# Design review: a minibinder for a RICIN domain-containing protein

Target, from Streptomycetaceae: MSRAPPRPPPEPLRRAPRALRAGPGAPGTCGEAEDRETSTGLPFLTPCTGSEDQVWIVRADRSGGVQLIGAGNSACLEAAGTAGTAVAQQVCDGSARQSWQLVDLTGGESALRHRSSGLLLAAEGTGKVDEILQLRAASCTSDPACRPAAAFRL

Starting binder, 64 residues: MLTVREFIEELLRRAGDYSDSTFREWVREWLEENPDRDPDNELEPRRNAEGELEIRIRIRRRAR

Predicted complex (target, then binder):
Amino acid sequence: MSRAPPRPPPEPLRRAPRALRAGPGAPGTCGEAEDRETSTGLPFLTPCTGSEDQVWIVRADRSGGVQLIGAGNSACLEAAGTAGTAVAQQVCDGSARQSWQLVDLTGGESALRHRSSGLLLAAEGTGKVDEILQLRAASCTSDPACRPAAAFRL
Amino acid sequence: MLTVREFIEELLRRAGDYSDSTFREWVREWLEENPDRDPDNELEPRRNAEGELEIRIRIRRRAR
Repeated sequence: MSRAPPRPPPEPLRRAPRALRAGPGAPGTCGEAEDRETSTGLPFLTPCTGSEDQVWIVRADRSGGVQLIGAGNSACLEAAGTAGTAVAQQVCDGSARQSWQLVDLTGGESALRHRSSGLLLAAEGTGKVDEILQLRAASCTSDPACRPAAAFRL
Repeated sequence: MLTVREFIEELLRRAGDYSDSTFREWVREWLEENPDRDPDNELEPRRNAEGELEIRIRIRRRAR
């Protein structure tokens, strides 16, 4: 059902609390953009710290998907389209390799699908710190051994 | 009630229709109606230099 247009706020204090951003040492792991000063920029999982490197910008592309842009480096998440291959960050060019789609999962979780390949953004193992992000089979979200690597909560 | 995917898609679809303050109000209202989502994953709509709507997220994996 479509969302109705917004109403005037009933009270001025009803906004998202600032504590919604993770501080240093907060529980969980976050997808992090690689430092652009390194020779190869591969996104990976780190402890959630609130760093700008852990923020991704979602913007509509012209194909019906979205770009995922590292807020810290302005580069687009890009994938070659082969399972088991790392995803990279590249200059945003609007190509199919840079086009993603949010996917609803059970339990209020989400995944990100690489639209041209049908594969999922996922950690290379079980979703542990320092695992790089790669493309994995779409069945990952229905496999309990794999789902922790691909599923996240927005 | 919209899922988070449906909500993000609706915001992006309407990018040309409304002011930034309207989008922020919709996000605030949606968050109030969806209290079980991860409170550390803010949805922050804003416009870039070209006027395109952008939504900031974190790809946060639950610790469990």

The site centres on the target's strands around Gly31 and Trp56, with a nonpolar patch formed by Trp56, Val58, Leu112, Phe152 and Leu154. Binder residues 55 to 61 run along it, making backbone hydrogen bonds, while the binder's first helix meets the target's Leu102 to Asp104. All structures and binding effects here are computed, not measured.

Substitutions always refer to the binder, and each mutant is built on and compared with the best design so far.

## Phe7Tyr, Leu53Val, Ile57Phe

For these substitutions, the predicted binding verdict is unfavorable. Positions 7 and 53 have little contact with the target. Phe57 keeps isoleucine's partners and reaches the target's Leu68, but the binder moves and its Arg58 loses the target's Gly50. The ring may be too bulky.

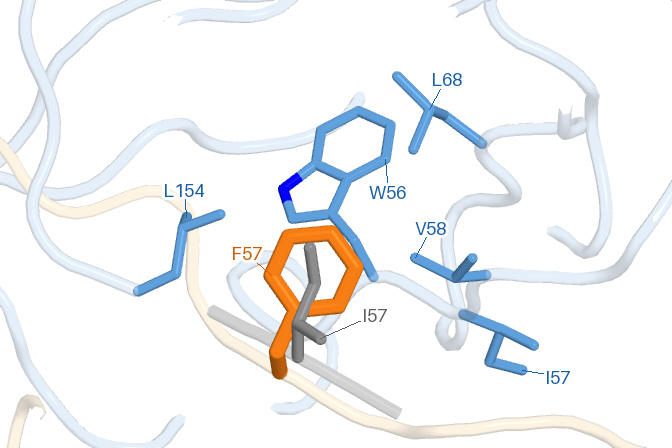
Ile57Phe beside target Trp56, Val58, Leu68 and Leu154, with the old side chain gray, the new one orange and target residues blue. Dashes in these pictures mark polar contacts in a single prediction; the text follows the consensus of the predictions, so the two can differ.

## Arg5Lys, Glu54Asp

This pair improves predicted binding and is carried forward. Lys5 still lies against the target's Leu102 to Asp104 but lacks arginine's salt bridge to Asp104. The shorter Asp54 keeps its salt bridge to the target's Arg59 while packing less against it. These contacts do not explain the gain.

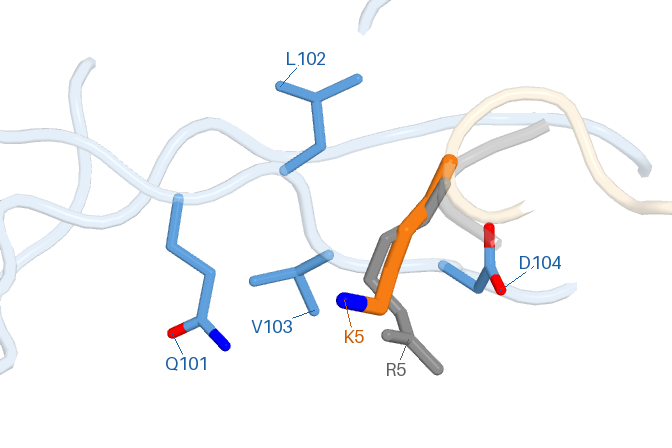
Arg5Lys beside target Leu102, Val103 and Asp104.

## Ile55Gln, Arg61Lys

Consider this mutant, which is predicted to bind far worse, with no reliable placement on the target. Binder Ile55 and Arg61 had paired with the backbone of target Val58 and Thr29, and Arg61 also hydrogen-bonded to target Pro148. Glutamine may support the strand less well, or lysine may fail to replace arginine's branched set of donors.

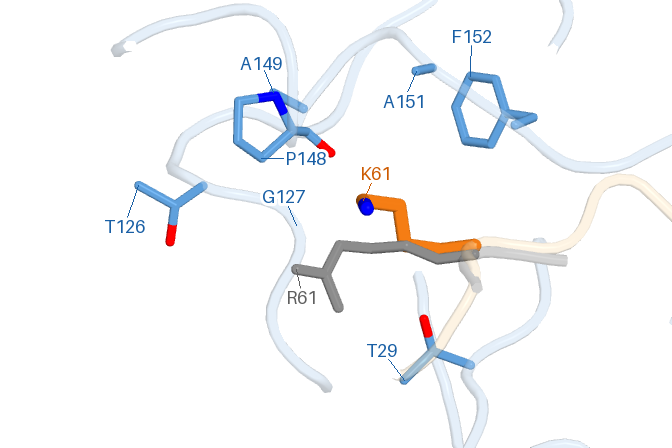
Arg61Lys near target Thr29, Gly127 and Pro148.

## Glu25Val, Arg28Lys, Arg60Val

Against the target, this mutant shows a predicted gain in affinity and is kept. Val25 makes no lasting contact, and Lys28 ends a like-charge approach to the target's Arg18. Val60 gives up arginine's contacts with target Pro24, Ala26, Cys30 and Cys48 but retains the backbone bond to Arg153. Less repulsion or valine's preference for strands could be responsible.

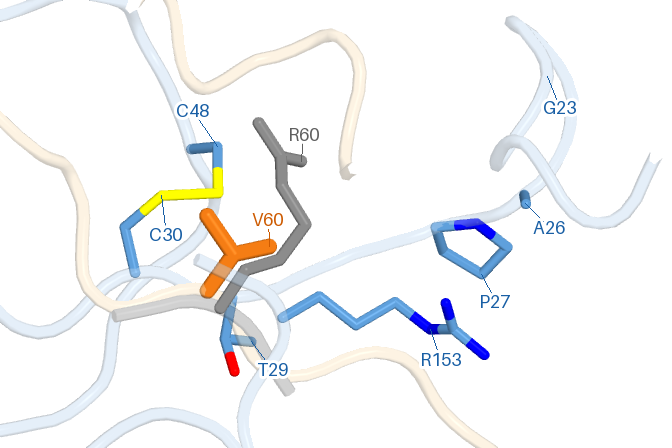
Arg60Val near target Ala26, Cys30, Cys48 and Arg153.

## Lys5Arg, Lys28Arg

For these reversions, the predicted verdict is neutral, and the lysines stay. Arg5 regains its salt bridge to the target's Asp104, and Arg28 only grazes target Leu13. That bridge appears to matter little, which hints that Asp54 supplied the earlier gain.

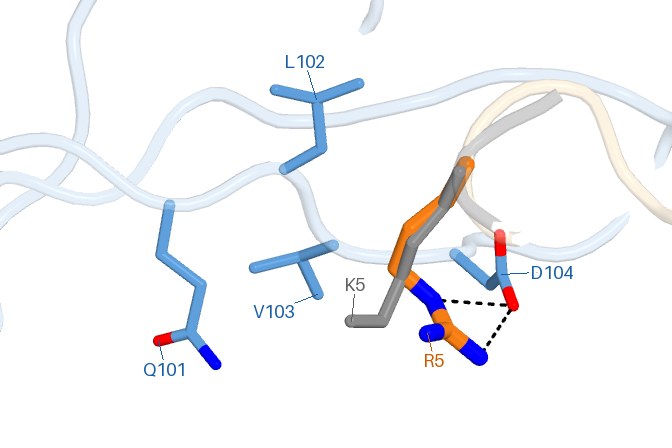
Lys5Arg beside target Leu102, Val103 and Asp104.

## Pro35Glu, Asp40Glu, Leu53Ile

This mutant sharply reduces predicted binding. All three positions are marginal to the interface, yet the binder moves, its Asp36 losing a backbone bond to target Arg153 and its Arg61 leaving target Phe152. Removing proline may loosen the loop, though the contacts leave the cause open.

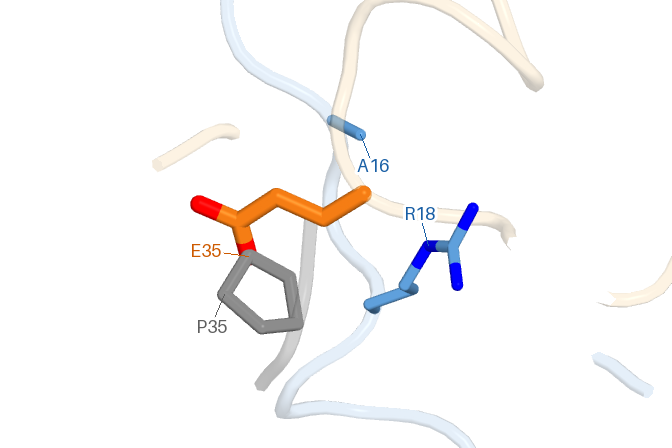
Pro35Glu near target Ala16 and Arg18, with the old binder laid onto the new pose.

## Arg14Met, Ile55Val, Arg58Tyr

These substitutions are expected to worsen binding greatly. Met14 and Val55 gain contacts with target Pro10 and Val58, respectively. Tyr58 spreads over target Leu20, Cys30, Gly50, Gln54 and Val55 but loses arginine's hydrogen bond to the Ser51 backbone. Added packing may be a poor trade for that polar anchor.

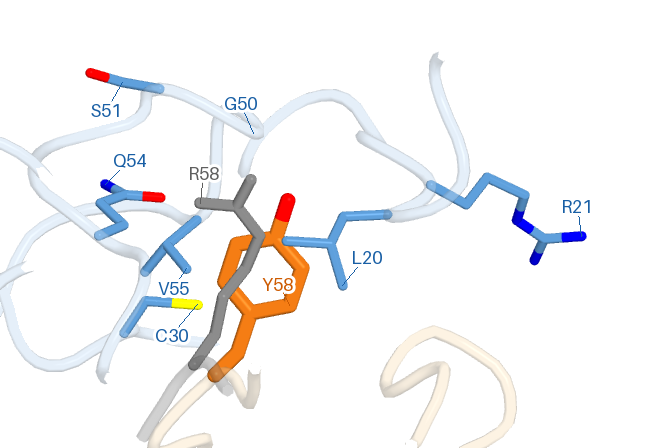
Arg58Tyr near target Leu20, Cys30, Gly50, Ser51 and Val55.

## Asn41Ser, Glu52Gln, Ile59Leu

The result is a predicted gain in affinity, and all three are carried forward. Ser41 hydrogen-bonds to the backbone of target Leu154, where asparagine only rested against the residue. Gln52 gives up a salt bridge to target Arg59, and Leu59 keeps isoleucine's contacts with target Trp56, Leu112 and Phe152. The binder resettles, its Asp40 now bonding to the target's Gly28 backbone and touching Cys48. A better-seated loop is a plausible explanation.

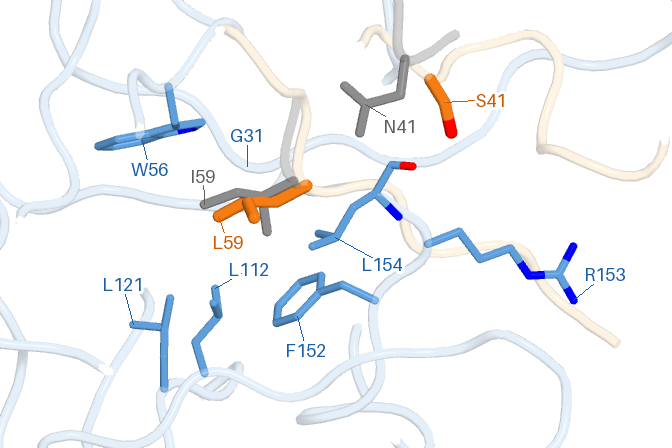
Ile59Leu and Asn41Ser near target Trp56, Leu112, Phe152 and Leu154.

## Glu42Asp, Arg56Lys, Leu59Phe

Here the computed verdict is strongly unfavorable. Asp42 is out of contact, and Lys56 preserves the salt bridge to target Glu52. Phe59 reaches further, to target Leu68, Leu121 and Leu154, but the binder is displaced, and its Arg58 and Arg64 lose their bonds to target Ser51 and Glu109. The ring probably overfills the pocket.

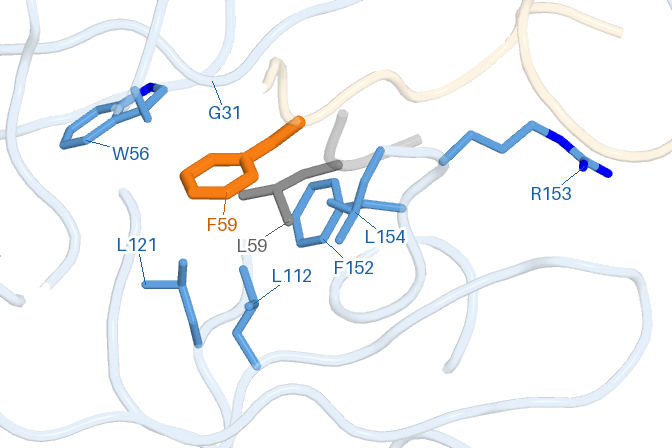
Leu59Phe among target Trp56, Leu112, Leu121 and Phe152.

## Glu9Tyr, Asp38Gln, Asp40Glu

Relative to the best design so far, this mutant reduces predicted binding. Tyr9 adds a hydrogen bond to the backbone of target Leu102. However, Gln38 leaves target Arg153, and Glu40 loses target Gly28 and Cys48. The loop seems to fit better with short aspartates.

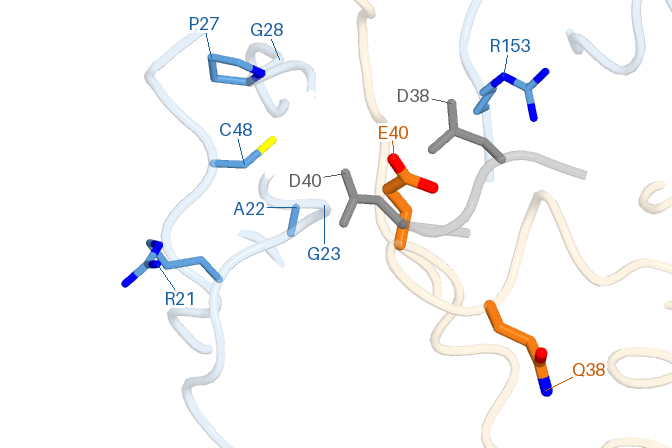
Asp40Glu and Asp38Gln near target Gly28, Cys48 and Arg153.

## Ser41Tyr, Ile57Trp

Consider this pair, which is predicted to weaken binding considerably. Tyr41 leans on target Leu154 without serine's hydrogen bond. Trp57 reaches target Phe152 but no longer packs against Trp56, and binder Asp40 lets go of target Gly28. As with Phe57, extra bulk may force the binder out of position.

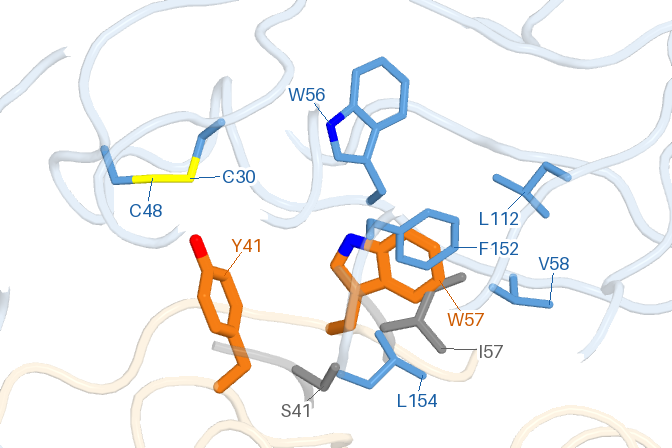
Ile57Trp and Ser41Tyr near target Trp56, Val58, Phe152 and Leu154.

## Ile8Met, Ser41Tyr, Leu59Ala

This mutant shows a large loss in predicted affinity. Met8 adds contact with target Val58, and Tyr41 bonds to target Arg153 in place of Leu154. Ala59 loses both the nonpolar pocket and the backbone bond to target Gly31. An emptied pocket is a likely cause, although Tyr41 also featured in the previous loss.

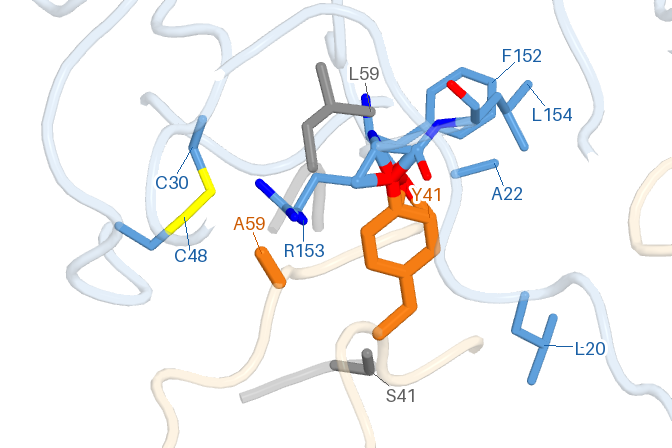
Leu59Ala and Ser41Tyr near target Cys30, Phe152, Arg153 and Leu154, with the old binder laid onto the new pose.

## Gln52Leu, Arg56Ile, Leu59Ile

The predicted verdict is neutral, so these are not adopted. Leu52 remains peripheral, and Ile59 matches leucine's contacts. Binder Ile56 trades the salt bridge to target Glu52 for packing against target Ile57, suggesting that this bridge is also dispensable.

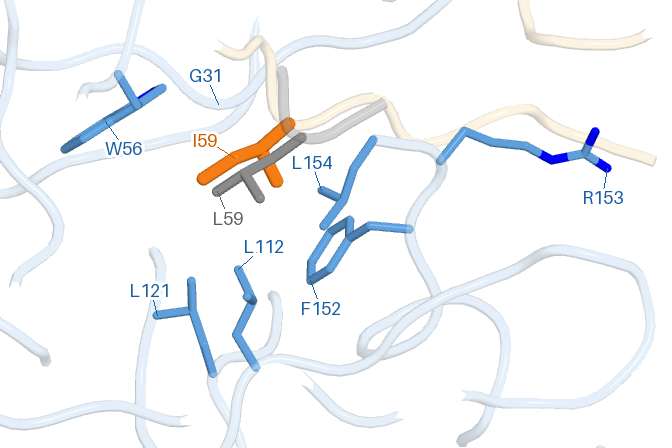
Leu59Ile among target Trp56, Leu112 and Phe152.

## Glu42Ile, Arg58Trp, Arg62Met

These substitutions lower predicted binding. Ile42 makes no lasting contact. Trp58 still meets target Val55 but loses the hydrogen bonds to the Gly50 and Ser51 backbone, while Met62 exchanges a bond to target Ala26 for contact with Arg153. Both arginines probably serve as donors to exposed backbone carbonyls.

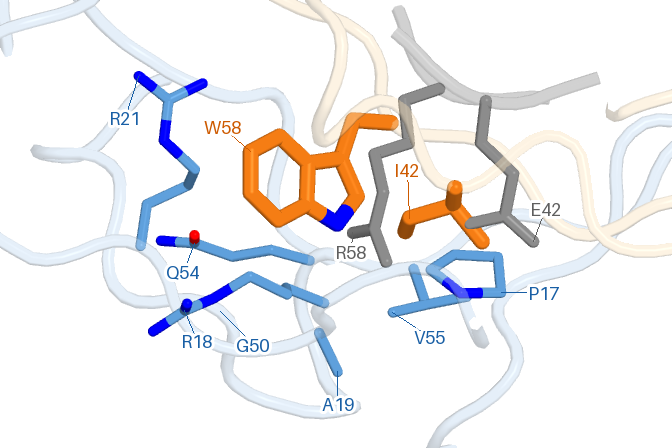
Arg58Trp and Glu42Ile near target Gly50, Gln54 and Val55.

## Ile8Arg, Gln52Leu, Leu59Phe

This combination is expected to bind far worse, and its position on the target is uncertain. Arg8 puts a charge where isoleucine met target Leu102, and Phe59 again brings a ring to the pocket. Either could be responsible, whereas Leu52 was tolerated in a neutral mutant.

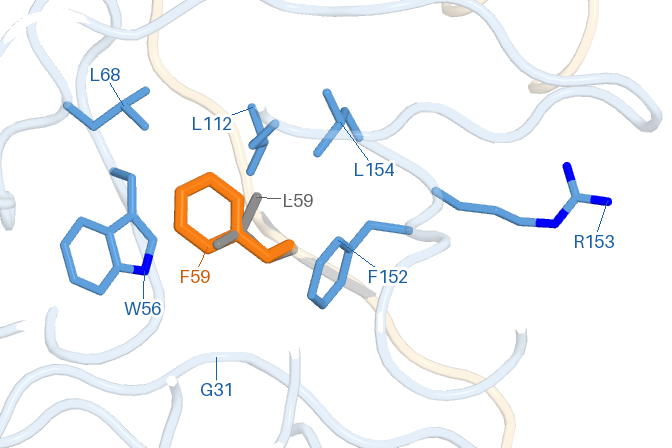
Leu59Phe near target Trp56, Leu68, Leu112 and Phe152.

## Asp54Glu, Leu59Ile

Against the target, this pair gives a large predicted loss in affinity. Glu54 keeps the salt bridge to target Arg59, and Ile59 loses touch with target Leu112. Since Ile59 was tolerated alongside Asp54, suspicion falls on the longer acid or on the combination. The modest contact changes do not explain so large a drop.

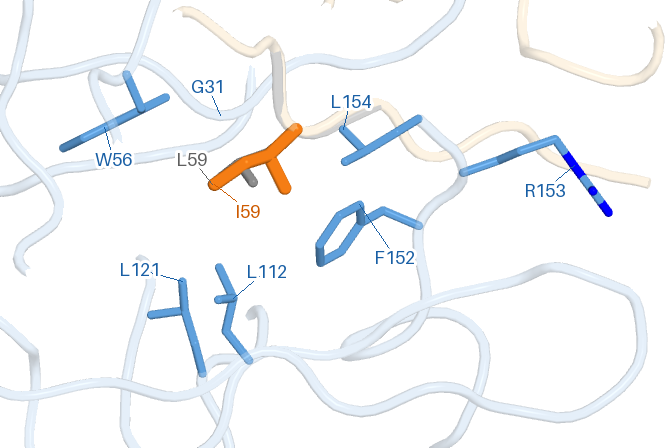
Leu59Ile beside target Trp56, Leu112 and Phe152.

## Leu12Gln, Asp40Ser, Glu42Asp

For this mutant, the predicted verdict is strongly unfavorable. Gln12 meets target Ala60, Asp42 is out of contact, and Ser40 loses target Gly28 and Cys48. Binder Arg62 and Arg64 also lose their bonds to target Ala26 and Glu109. The loss of Asp40 may unseat the loop, and a polar residue at 12 may disturb the helix's packing.

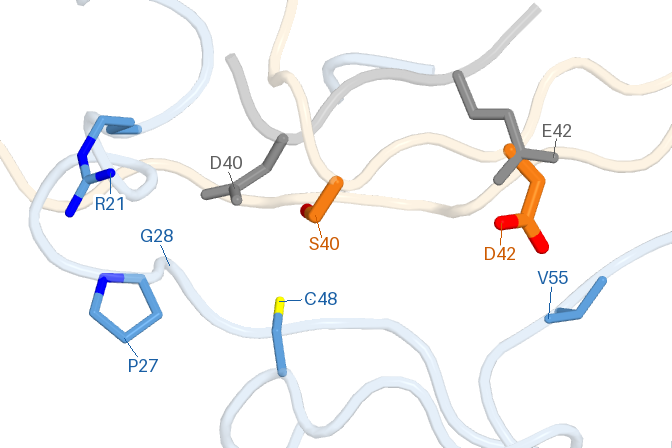
Asp40Ser and Glu42Asp near target Gly28, Cys48 and Val55.

## The resulting design

The best design carries Arg5Lys, Glu25Val, Arg28Lys, Asn41Ser, Glu52Gln, Glu54Asp, Ile59Leu and Arg60Val. It is predicted to bind far better than the start, with a confidently modelled interface.

Its sequence: MLTVKEFIEELLRRAGDYSDSTFRVWVKEWLEENPDRDPDSELEPRRNAEGQLDIRIRLVRRAR

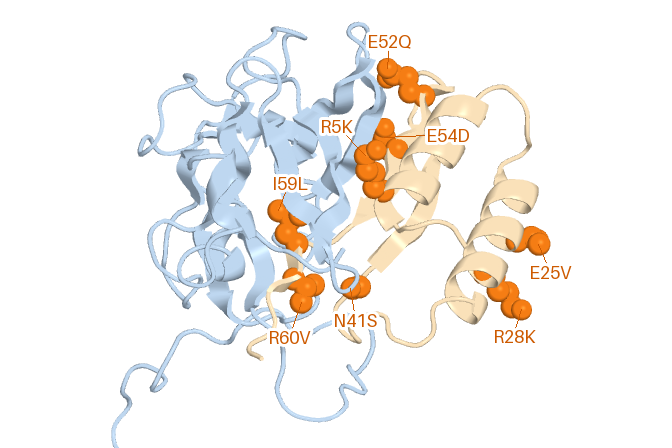
The whole final complex, with the target pale blue, the binder pale orange and side chains that differ from the start as orange spheres.

## What this target wants

The predictions favor backbone pairing through binder residues 55 to 61, with medium-sized aliphatic side chains facing the nonpolar patch. Isoleucine suits position 57, against target Trp56, Val58 and Leu154. Leucine, or in some settings isoleucine, suits 59, against target Trp56, Leu112 and Phe152. Binder Ile8 covers target Leu102.

Around this core, they favor short polar side chains: Asp54 for target Arg59, Asp38 for target Arg153, Asp40 for target Gly28 and Ser41 for target Leu154. Arginines at 58, 61 and 62 supply hydrogen bonds to the target's backbone, while salt bridges from binder positions 5, 52 and 56 appear optional.

The predictions disfavor aromatic rings at 41, 57, 58 and 59, alanine at 59, and replacing Asp40 or lengthening Asp54, even where the change adds contacts. Every mutant combines substitutions, so these preferences for single positions remain inferences.